# Fitting a helical minibinder to a class II cytochrome c from Kangiella

A binder for this site on the class II cytochrome c from Kangiella faces a mixed chemical surface. Flexible methionines and a leucine lie beside charged lysines and a stretch of small residues with accessible backbone. The problem is to cover the nonpolar groups without stranding the polar ones away from water or a partner. Nothing here is measured: all structures and outcomes are computed predictions.

Target sequence: MNKRNLATTIKTLLLSVTIGLSSIPLQLNAAETQVDEKSDAEPMALRLIMQDLELNMQRIASAIIREDLAAVAELAPLVADHEQPPMTEKMRILSFMGTEAGTFKSLDGVTHDTAMMLKEVAEKNDGDAVIKTYADLLQSCVACHQKFKQPFVNHFYR

Starting binder: DDDRRERKLRRLERYFRRAREAIKSGKSPSEEIEKIYELFADAPKDFDEDDLEEIYEEMVELHEEVKKAQ

The predicted pose of the binder on its target:
């Protein structure tokens, strides 16, 4: 309970940040209402995790452009070891994935391994390898999204 | 409580076994798989973290077995 509630706590803190933009309380209510009405299940922590991953990918690209390979090495583990959803959400995802569960897990593993390689080549100050590895990392994100994103959105947010 | 957890774990073991026997017999394990998900969804709080992780990994394996049998 305590360790798994970290993902829930982060989701709550993110909602608190959006409430800080007091001019948009209706959007927060509409999102909660729409998710609750279209889904009989808890809101998906995976969405917030993917937003965090996108931010870190942007930060890595910026570091590469600046030739700041130390920053690349510091940021890459945040992609490799991203937060996991709570187990109840992982089981909901698994139920939906069915026989594609192994493919989903394999694609997540490619992203992990590629991000760890990015850390390694950045630590070696190999700028050309950093650029190539980042492209592979980006491709791994898109490969998973190309296969699963639209069916996932249709099922959990319809 | 602990007795309820043990009963549910034994039911899960039976459903996993029946699903695998269906696969071996060339039959669909879909009914057993559905019952596993229903048992978990009914009261996930009855399981501790180690139970949930083990159930998750065994479900991943079972789905792979179904895919291979297709």
């Amino acid at each position: 309970m305590n360790k798994r509630n970290l993902a829930t706590t982060i989701k709550t803190l993110l909602l608190s940040v959006t409430i800080g933009l007091s001019s948009i309380p209706l959007q927060l209510n509409a999102a909660e209402t729409q998710v609750d009405e279209k889904s009989d299940a808890e809101p998906m922590a995976l969405r917030l995790i993917m937003q965090d991953l996108e931010l870190n990918m942007q930060r890595i690209a910026s570091a590469i452009i600046r030739e700041d390979l130390a920053a690349v090495a510091e940021l890459a583990p945040l992609v490799a070891d991203h937060e996991q959803p709570p187990m109840t959400e992982k089981m909901r995802i698994l139920s939906f994935m069915g026989t594609e569960a192994g493919t989903f897990k394999s694609l997540d593993g490619v992203t992990h391994d590629t991000a760890m390689m990015l850390k390694e080549v950045a630590e070696k100050n190999d700028g050309d390898a950093v650029i190539k590895t980042y492209a592979d990392l980006l491709q791994s994100c898109v490969a998973c999204h190309q296969k699963f994103k639209q069916p996932f959105v249709n099922h959990f947010y319809r | 409580d602990d007795d309820r957890r043990e009963r549910k774990l034994r039911r899960l073991e039976r459903y996993f076994r029946r699903a695998r026997e269906a696969i071996k017999s060339g039959k669909s394990p879909s009914e057993e798989i559905e019952k596993i998900y229903e048992l978990f969804a009914d009261a996930p709080k009855d399981f501790d973290e180690d139970d949930l992780e083990e159930i998750y990994e065994e479900m991943v394996e079972l789905h792979e077995e179904v895919k291979k049998a297709q």

The binder has 70 residues, while the site spans target residues 87 to 105, so numbers in that range always denote the target. Binder helix 2 presents Tyr37 and Phe40, and helix 3 supplies contacts from Leu52 to Lys67. Each variant is made from, and compared with, the incumbent, the best design so far. Its swaps are carried forward only if it replaces the incumbent.

## Around target Leu94 and Lys105

The first swap is Met59 to Leu, at a helix 3 position that rests against target Leu94. This variant is predicted to behave much like the incumbent, so Met59 stays. The leucine touches both Met91 and Leu94, while binder Tyr37 loses its contact with Met91. The gain and the loss may simply cancel.

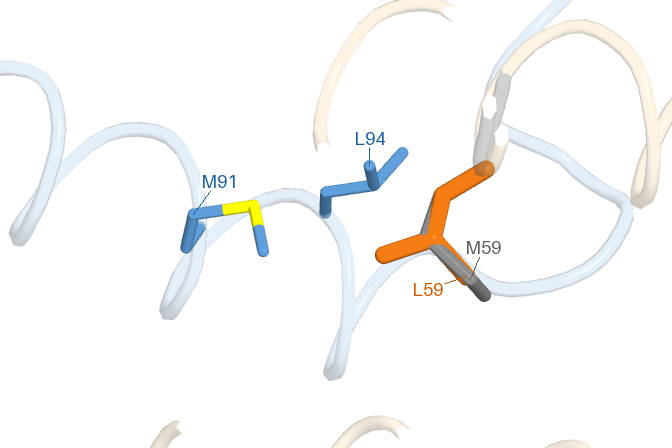
Met59 to Leu near target Met91 and Leu94, with the old binder overlaid on the new pose, the old side chain gray, the new one orange and target residues blue. Throughout, dashed lines are the polar contacts of just the one model drawn; only those that persist from model to model count as bonds in the text.

His63 to Trp enlarges a ring that lies against Leu94, Gly98 and Thr99 and hydrogen-bonds to the Gly98 backbone. If this swap is made, predicted binding is comparable, and His63 remains. Tryptophan keeps those neighbors and adds Ala101, but gives up the hydrogen bond. Binder Tyr37 also leaves Leu94, moving its backbone hydrogen bond to Ser95. The extra coverage appears only to offset what is lost.

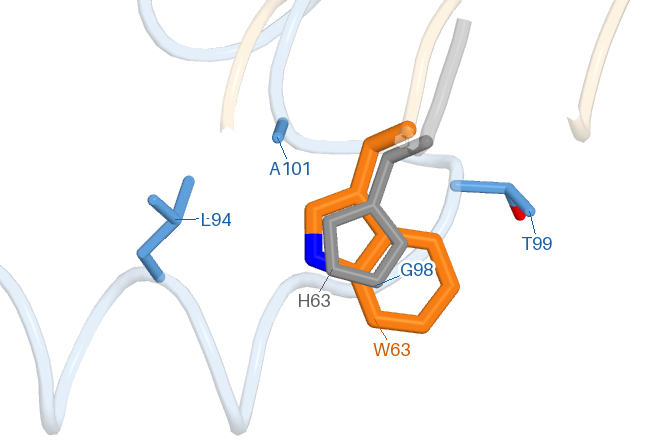
His63 to Trp beside target Leu94, Gly98, Thr99 and Ala101.

Tyr37 to Phe comes together with Glu53 to Asp. The tyrosine covers Met91, Leu94 and Ser95 and hydrogen-bonds to the Leu94 backbone, whereas the glutamate only grazes Met87. Should the pair be adopted, the target is expected to be held far more weakly. No reliable bound arrangement emerges. Loss of the tyrosine hydroxyl is a plausible cause, but it cannot be separated from shortening the acid.

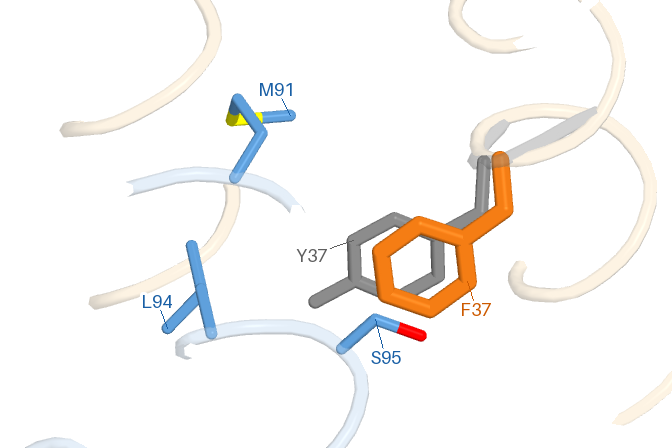
Tyr37 to Phe, overlaid on the earlier pose, with target Met91, Leu94 and Ser95.

Glu57 to Lys reverses the charge of a residue that forms a salt bridge with target Lys105. The variant is modelled as a compromised binder, and its placement is uncertain. The likely explanation is electrostatic, since an attractive pair gives way to two neighboring positive charges.

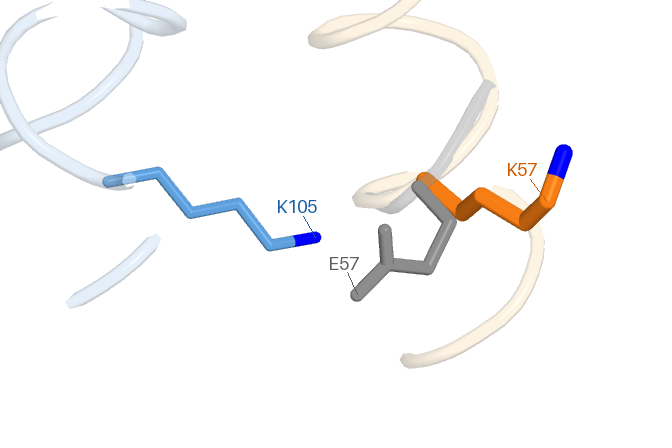
Glu57 to Lys, overlaid on the earlier pose, with target Lys105.

The next variant combines Leu52 to Ile, against Met87, with His63 to Leu, at the ring bonded to the Gly98 backbone. If both swaps are made, computed binding is much poorer. The complex is too uncertain for new contacts to be assigned. Isoleucine branches closer to the helix backbone, and a leucine side chain cannot make histidine's hydrogen bond, so either change could contribute.

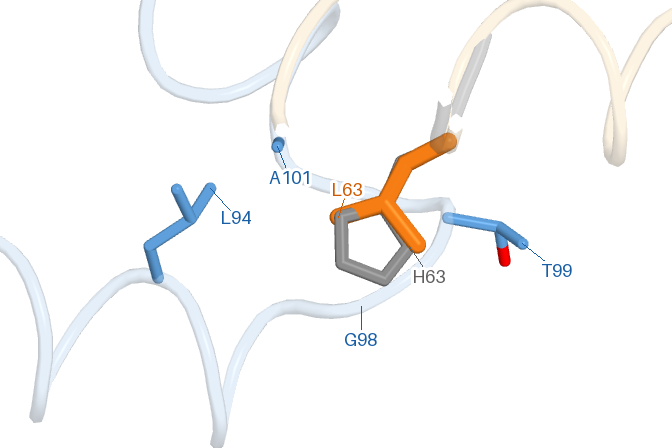
His63 to Leu, overlaid on the earlier pose, with target Leu94, Gly98, Thr99 and Ala101.

Tyr37 to Leu and Glu57 to Gln alter the ring over Met91, Leu94 and Ser95 and the acid paired with Lys105. Should these be adopted, the predicted hold on the target is far weaker, with no dependable binding geometry. An aromatic face, a hydroxyl and a negative charge disappear together, and their shares in the result are unknown.

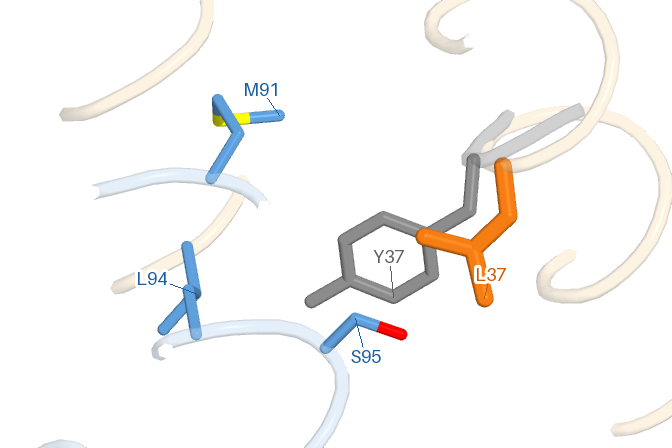
Tyr37 to Leu, overlaid on the earlier pose, with target Met91, Leu94 and Ser95.

## The ends of the site, at target Met87 and Thr99

Glu49 to Trp is paired with Lys67 to Gln. Glu49 has no lasting target contact, while Lys67 lies on Thr99 and hydrogen-bonds to Thr103. In the prediction, this variant behaves as a severely compromised binder that cannot be placed reliably. The shorter glutamine may fail to replace the lysine's contacts, or a bulky ring may be poorly accommodated at position 49.

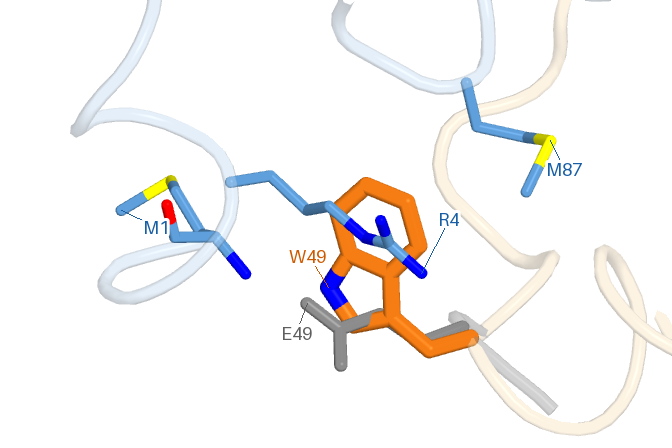
Glu49 to Trp, overlaid on the earlier pose, with the target's Met1, Arg4 and Met87.

Glu49 to Ala and Glu53 to Lys change two peripheral acids, the first without a steady partner and the second just brushing Met87. If both are made, binding is expected to be far poorer. No trustworthy complex results, and the sparse original contacts do not explain the size of the effect. Making this end of helix 3 more positive may be unfavorable.

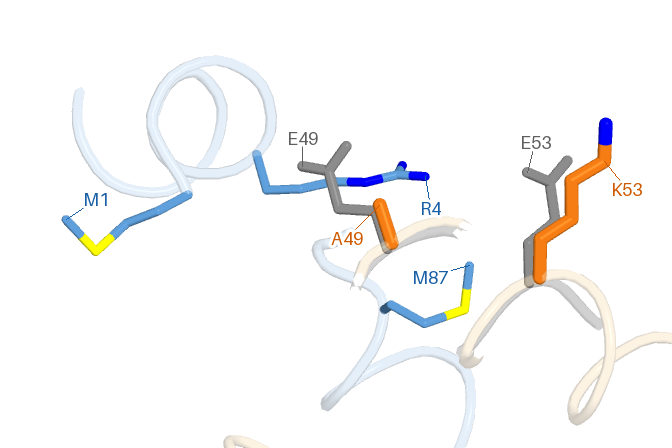
Glu49 to Ala and Glu53 to Lys, overlaid on the earlier pose, with the target's Met1, Arg4 and Met87.

Tyr56 to Trp accompanies Gln70 to His. Tyr56 sits among Met87, Lys90, Met91 and Leu94, and the terminal Gln70 scarcely reaches Thr99. Should both be adopted, the target is predicted to be held more weakly. The new contacts are uncertain. A larger ring might fit the tyrosine's space poorly, although an effect of the terminal swap cannot be excluded.

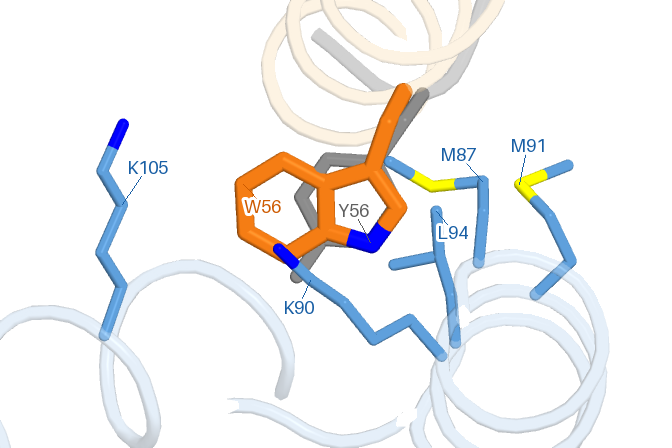
Tyr56 to Trp among target Met87, Lys90, Met91, Leu94 and Lys105.

Leu52 to Met and His63 to Glu revisit the contact with Met87 and the ring beside Leu94, Gly98 and Thr99. The variant is computed to be a greatly compromised binder, without a well-defined position on the target. Glutamate could be costly to shield from water here and cannot ordinarily donate a hydrogen bond, but this pair alone does not identify the cause.

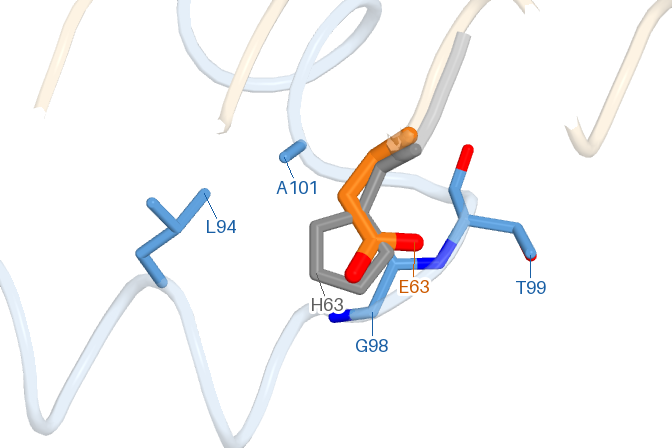
His63 to Glu beside target Leu94, Gly98, Thr99 and Ala101.

Tyr56 to Val puts a small branched side chain in place of the ring spanning Met87, Lys90, Met91 and Leu94. If it is made, predicted binding is poorer, and the docking is unresolved. Valine is probably too short to bridge these residues, and it is also less suited to a helix.

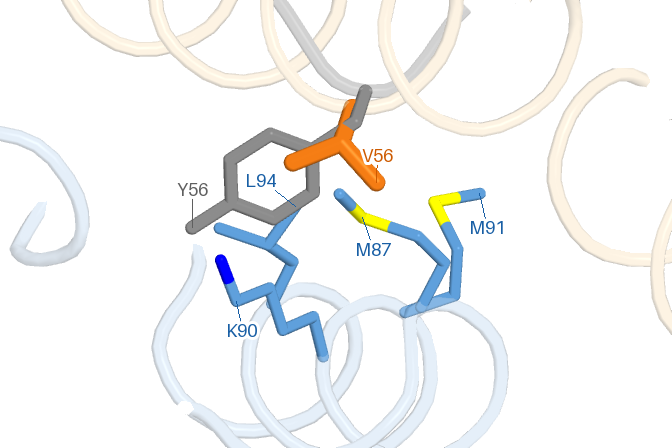
Tyr56 to Val among target Met87, Lys90, Met91 and Leu94.

Leu52 to Met is next made alone, at the position facing Met87. Should it be adopted, the target is expected to be held more tightly, and this variant becomes the incumbent. Met52 has the same partner, so no new contact explains the gain. Its flexible, unbranched chain may settle more closely against Met87. The result also points to Glu63 as the liability in the earlier pairing with Met52.

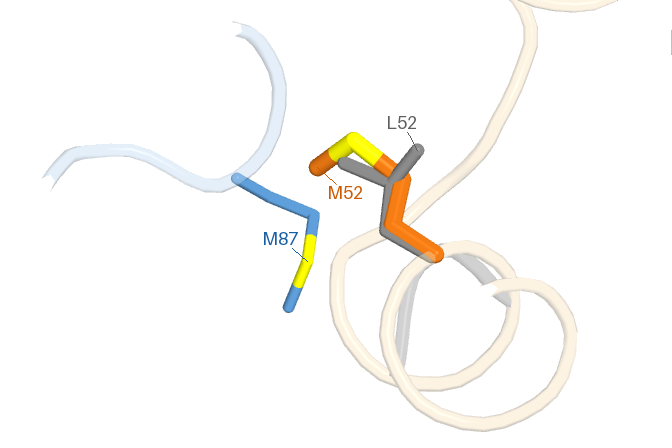
Leu52 to Met beside target Met87, with the old binder overlaid on the new pose.

## The middle of binder helix 3

Asp1 to Ser is combined with Val60 to Phe. Asp1 makes no persistent target contact, and Val60 touches only Leu94. The variant is predicted to behave as an improved binder, and both swaps pass into the new incumbent. Phe60 reaches beyond Leu94 to Ala101, Gly102 and Lys105, while Ser1 remains unengaged. Binder His63 loses its hydrogen bond to Gly98, and Glu64 no longer packs against Gly102. Small target residues plausibly leave room for a ring to lie close to their helix, outweighing those losses, though neither swap is tested alone.

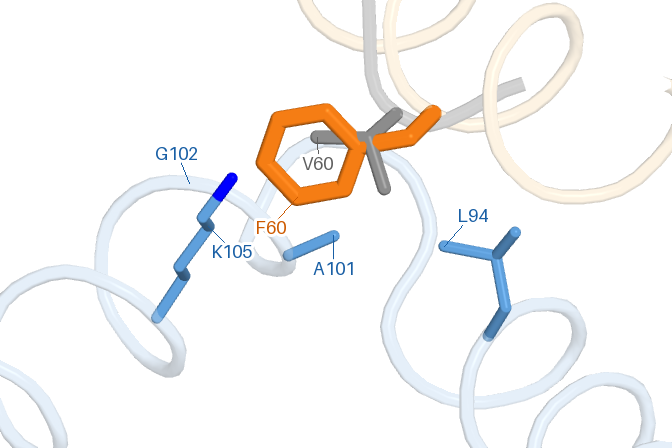
Val60 to Phe with target Leu94, Ala101, Gly102 and Lys105.

Tyr56 to Ser places a short polar group where the ring meets Met87, Lys90, Met91 and Leu94. If this swap is made, modelled binding is far poorer, and no clear bound arrangement is found. Serine's hydroxyl apparently cannot substitute for the ring's reach and nonpolar area. Together with the valine and, less directly, the tryptophan variant, this suggests a space suited to tyrosine's size and shape.

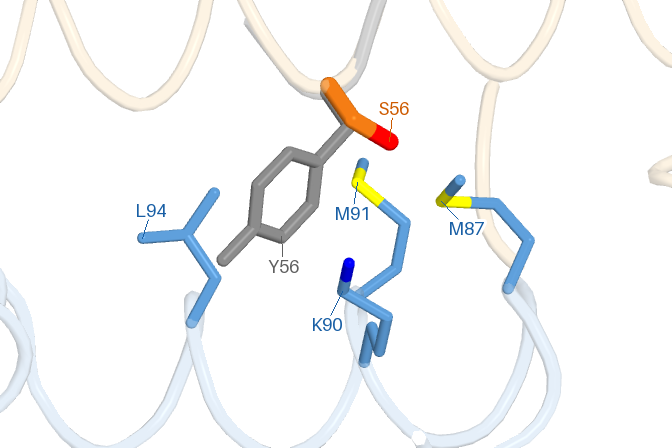
Tyr56 to Ser, overlaid on the earlier pose, with target Met87, Lys90, Met91 and Leu94.

Asp42 to Glu comes with a repeat of Met59 to Leu. Asp42, in helix 2, has no regular target partner, and Met59 still rests on Leu94. Should the pair be adopted, the predicted hold is tighter, so both swaps join the incumbent. Leu59 keeps the Leu94 contact and Glu42 gains none, leaving the improvement unexplained by contacts. Glutamate may favor the helix more than aspartate does, or leucine, earlier neutral on its own, may fit better now that Met52 and Phe60 are present.

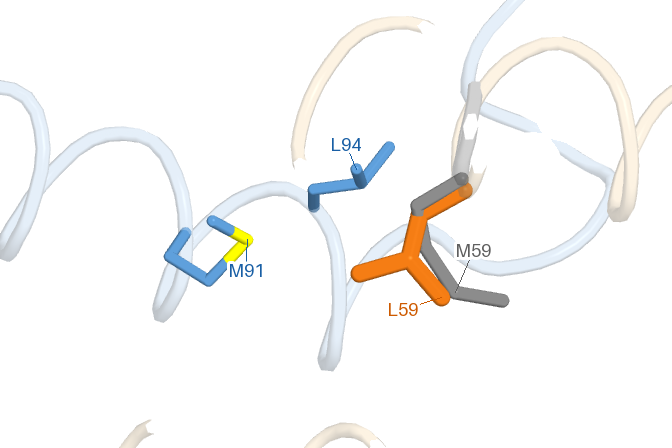
Met59 to Leu beside target Met91 and Leu94.

## Around target Met91 and Ser95

Leu59 to Trp and Lys67 to Pro replace residues that touch Leu94 and Thr99, respectively. This variant is modelled as a severely compromised binder. Trp59 covers Met91, Leu94 and Ser95 and hydrogen-bonds to the Met91 backbone, while Pro67 has no stable contact. Elsewhere in the binder, Tyr37 trades its packing against Leu94 and Ser95 for Thr88 and Arg92, Phe40 gains Met87, and Pro44 leaves Thr88. The indole may displace Tyr37, and proline may disrupt the end of helix 3. More contacts at one position need not make a better interface.

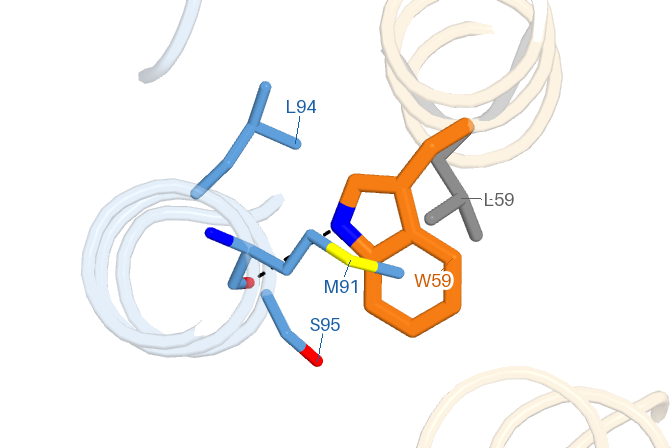
Leu59 to Trp with target Met91, Leu94 and Ser95, the old binder overlaid on the new pose.

Glu53 to Asn and Ile55 to Leu change residues that, in the incumbent, lie against Met87 and Met91, respectively. If both are made, binding is expected to be much poorer, and the binder's placement becomes unreliable. One swap removes a charge and the other moves a branch point, and this variant cannot distinguish their effects.

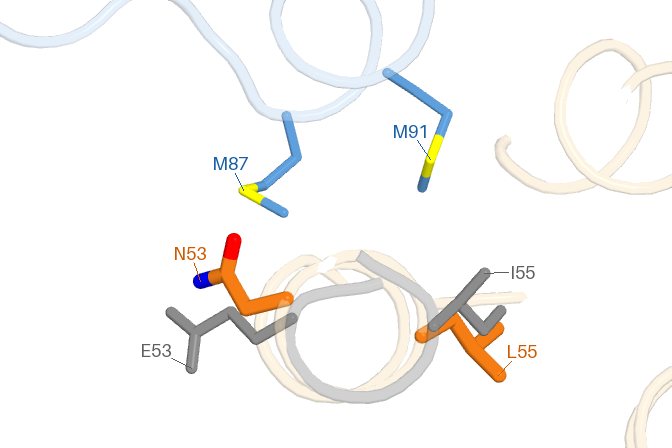
Glu53 to Asn and Ile55 to Leu, overlaid on the earlier pose, with target Met87 and Met91.

Ile55 to Leu alone isolates the change facing Met91. Should it be adopted, the target is predicted to be held far more weakly. The binder shifts, Leu55 makes no sustained target contact, and Leu59 picks up Met91. Because leucine and isoleucine are isomers, shape is the likely cause. This swap could suffice to explain the preceding result, leaving the effect of Asn53 unknown.

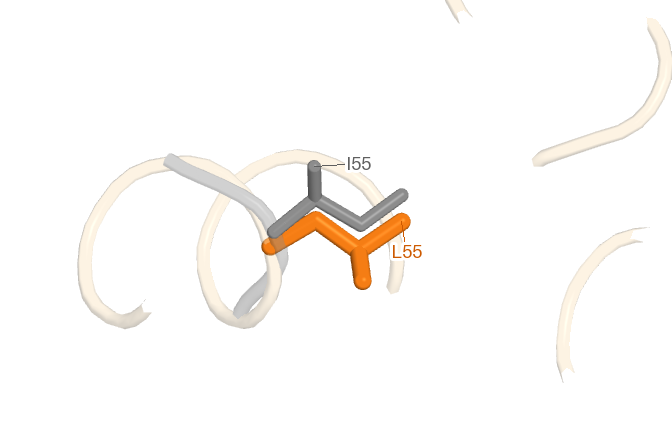
Ile55 to Leu, with the old binder overlaid on the new pose and no target residue near enough to be drawn.

Tyr37 to Phe, now on its own, changes a residue that covers Met91, Leu94 and Ser95 and, in this incumbent, hydrogen-bonds to the Ser95 backbone. The variant is predicted to behave as a compromised binder, so Tyr37 stays. Phenylalanine preserves the packing partners but lacks the hydrogen bond, which suggests that the hydroxyl contributes beyond what the ring supplies.

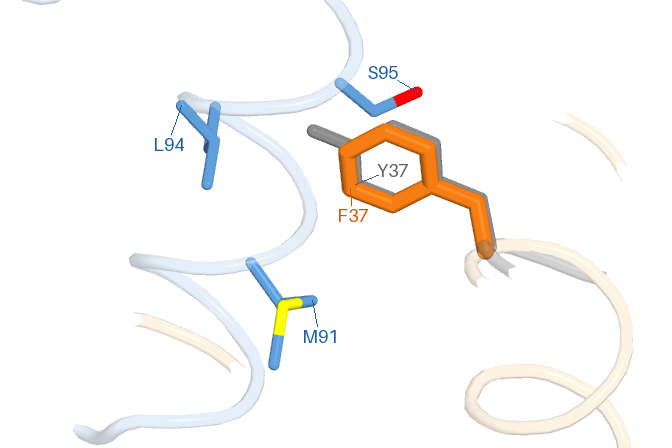
Tyr37 to Phe beside target Met91, Leu94 and Ser95.

## The interface as a whole

The best design carries Asp1 to Ser, Asp42 to Glu, Leu52 to Met, Met59 to Leu and Val60 to Phe. It is predicted to be a far better binder than the starting design, and its interface is modelled with confidence.

Final binder: SDDRRERKLRRLERYFRRAREAIKSGKSPSEEIEKIYELFAEAPKDFDEDDMEEIYEELFELHEEVKKAQ

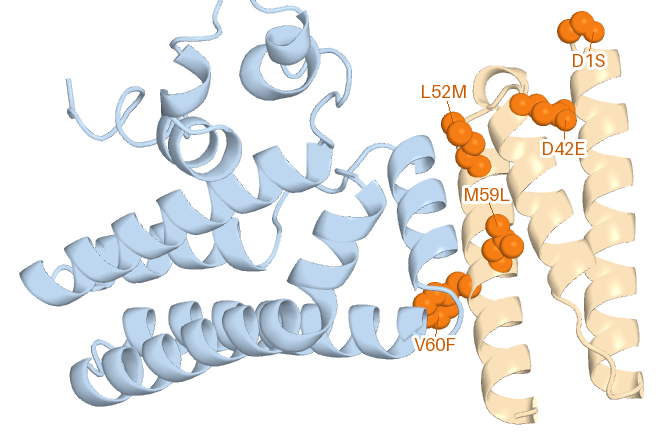
The final complex, with the target pale blue, the binder pale orange and side chains that differ from the start shown as orange spheres.

The predictions favor a closely fitted nonpolar cover over target Met87, Met91 and Leu94. On the binder, this means flexible methionine at 52, isoleucine at 55, tyrosine at 56 and a medium-sized nonpolar residue such as leucine at 59. Position 37 favors tyrosine, whose ring packs while its hydroxyl reaches the target backbone. Phe40 and Pro44 extend the cover to Thr88, although neither is varied.

Toward target Gly98 to Lys105, the favored design presents rings. Phe60, introduced alongside Ser1, lies over Ala101, Gly102 and Lys105, and position 63 accepts histidine or tryptophan about equally. Glu64 bonds to the Gly102 backbone, while Val66 and Lys67 meet Thr99. The predictions also favor keeping Glu57 over lysine, although its salt bridge is absent from the final model, and, more tentatively, keeping the acids at 49 and 53.

The clearest things to avoid are small side chains at 56, leucine at 55, a positive charge at 57 and loss of the hydroxyl at 37. Paired swaps also argue against glutamate at 63 and, less certainly, against leucine there or the combination of Trp59 and Pro67. At this site, the predictions favor exact side-chain shape and well-placed polar groups over added bulk alone.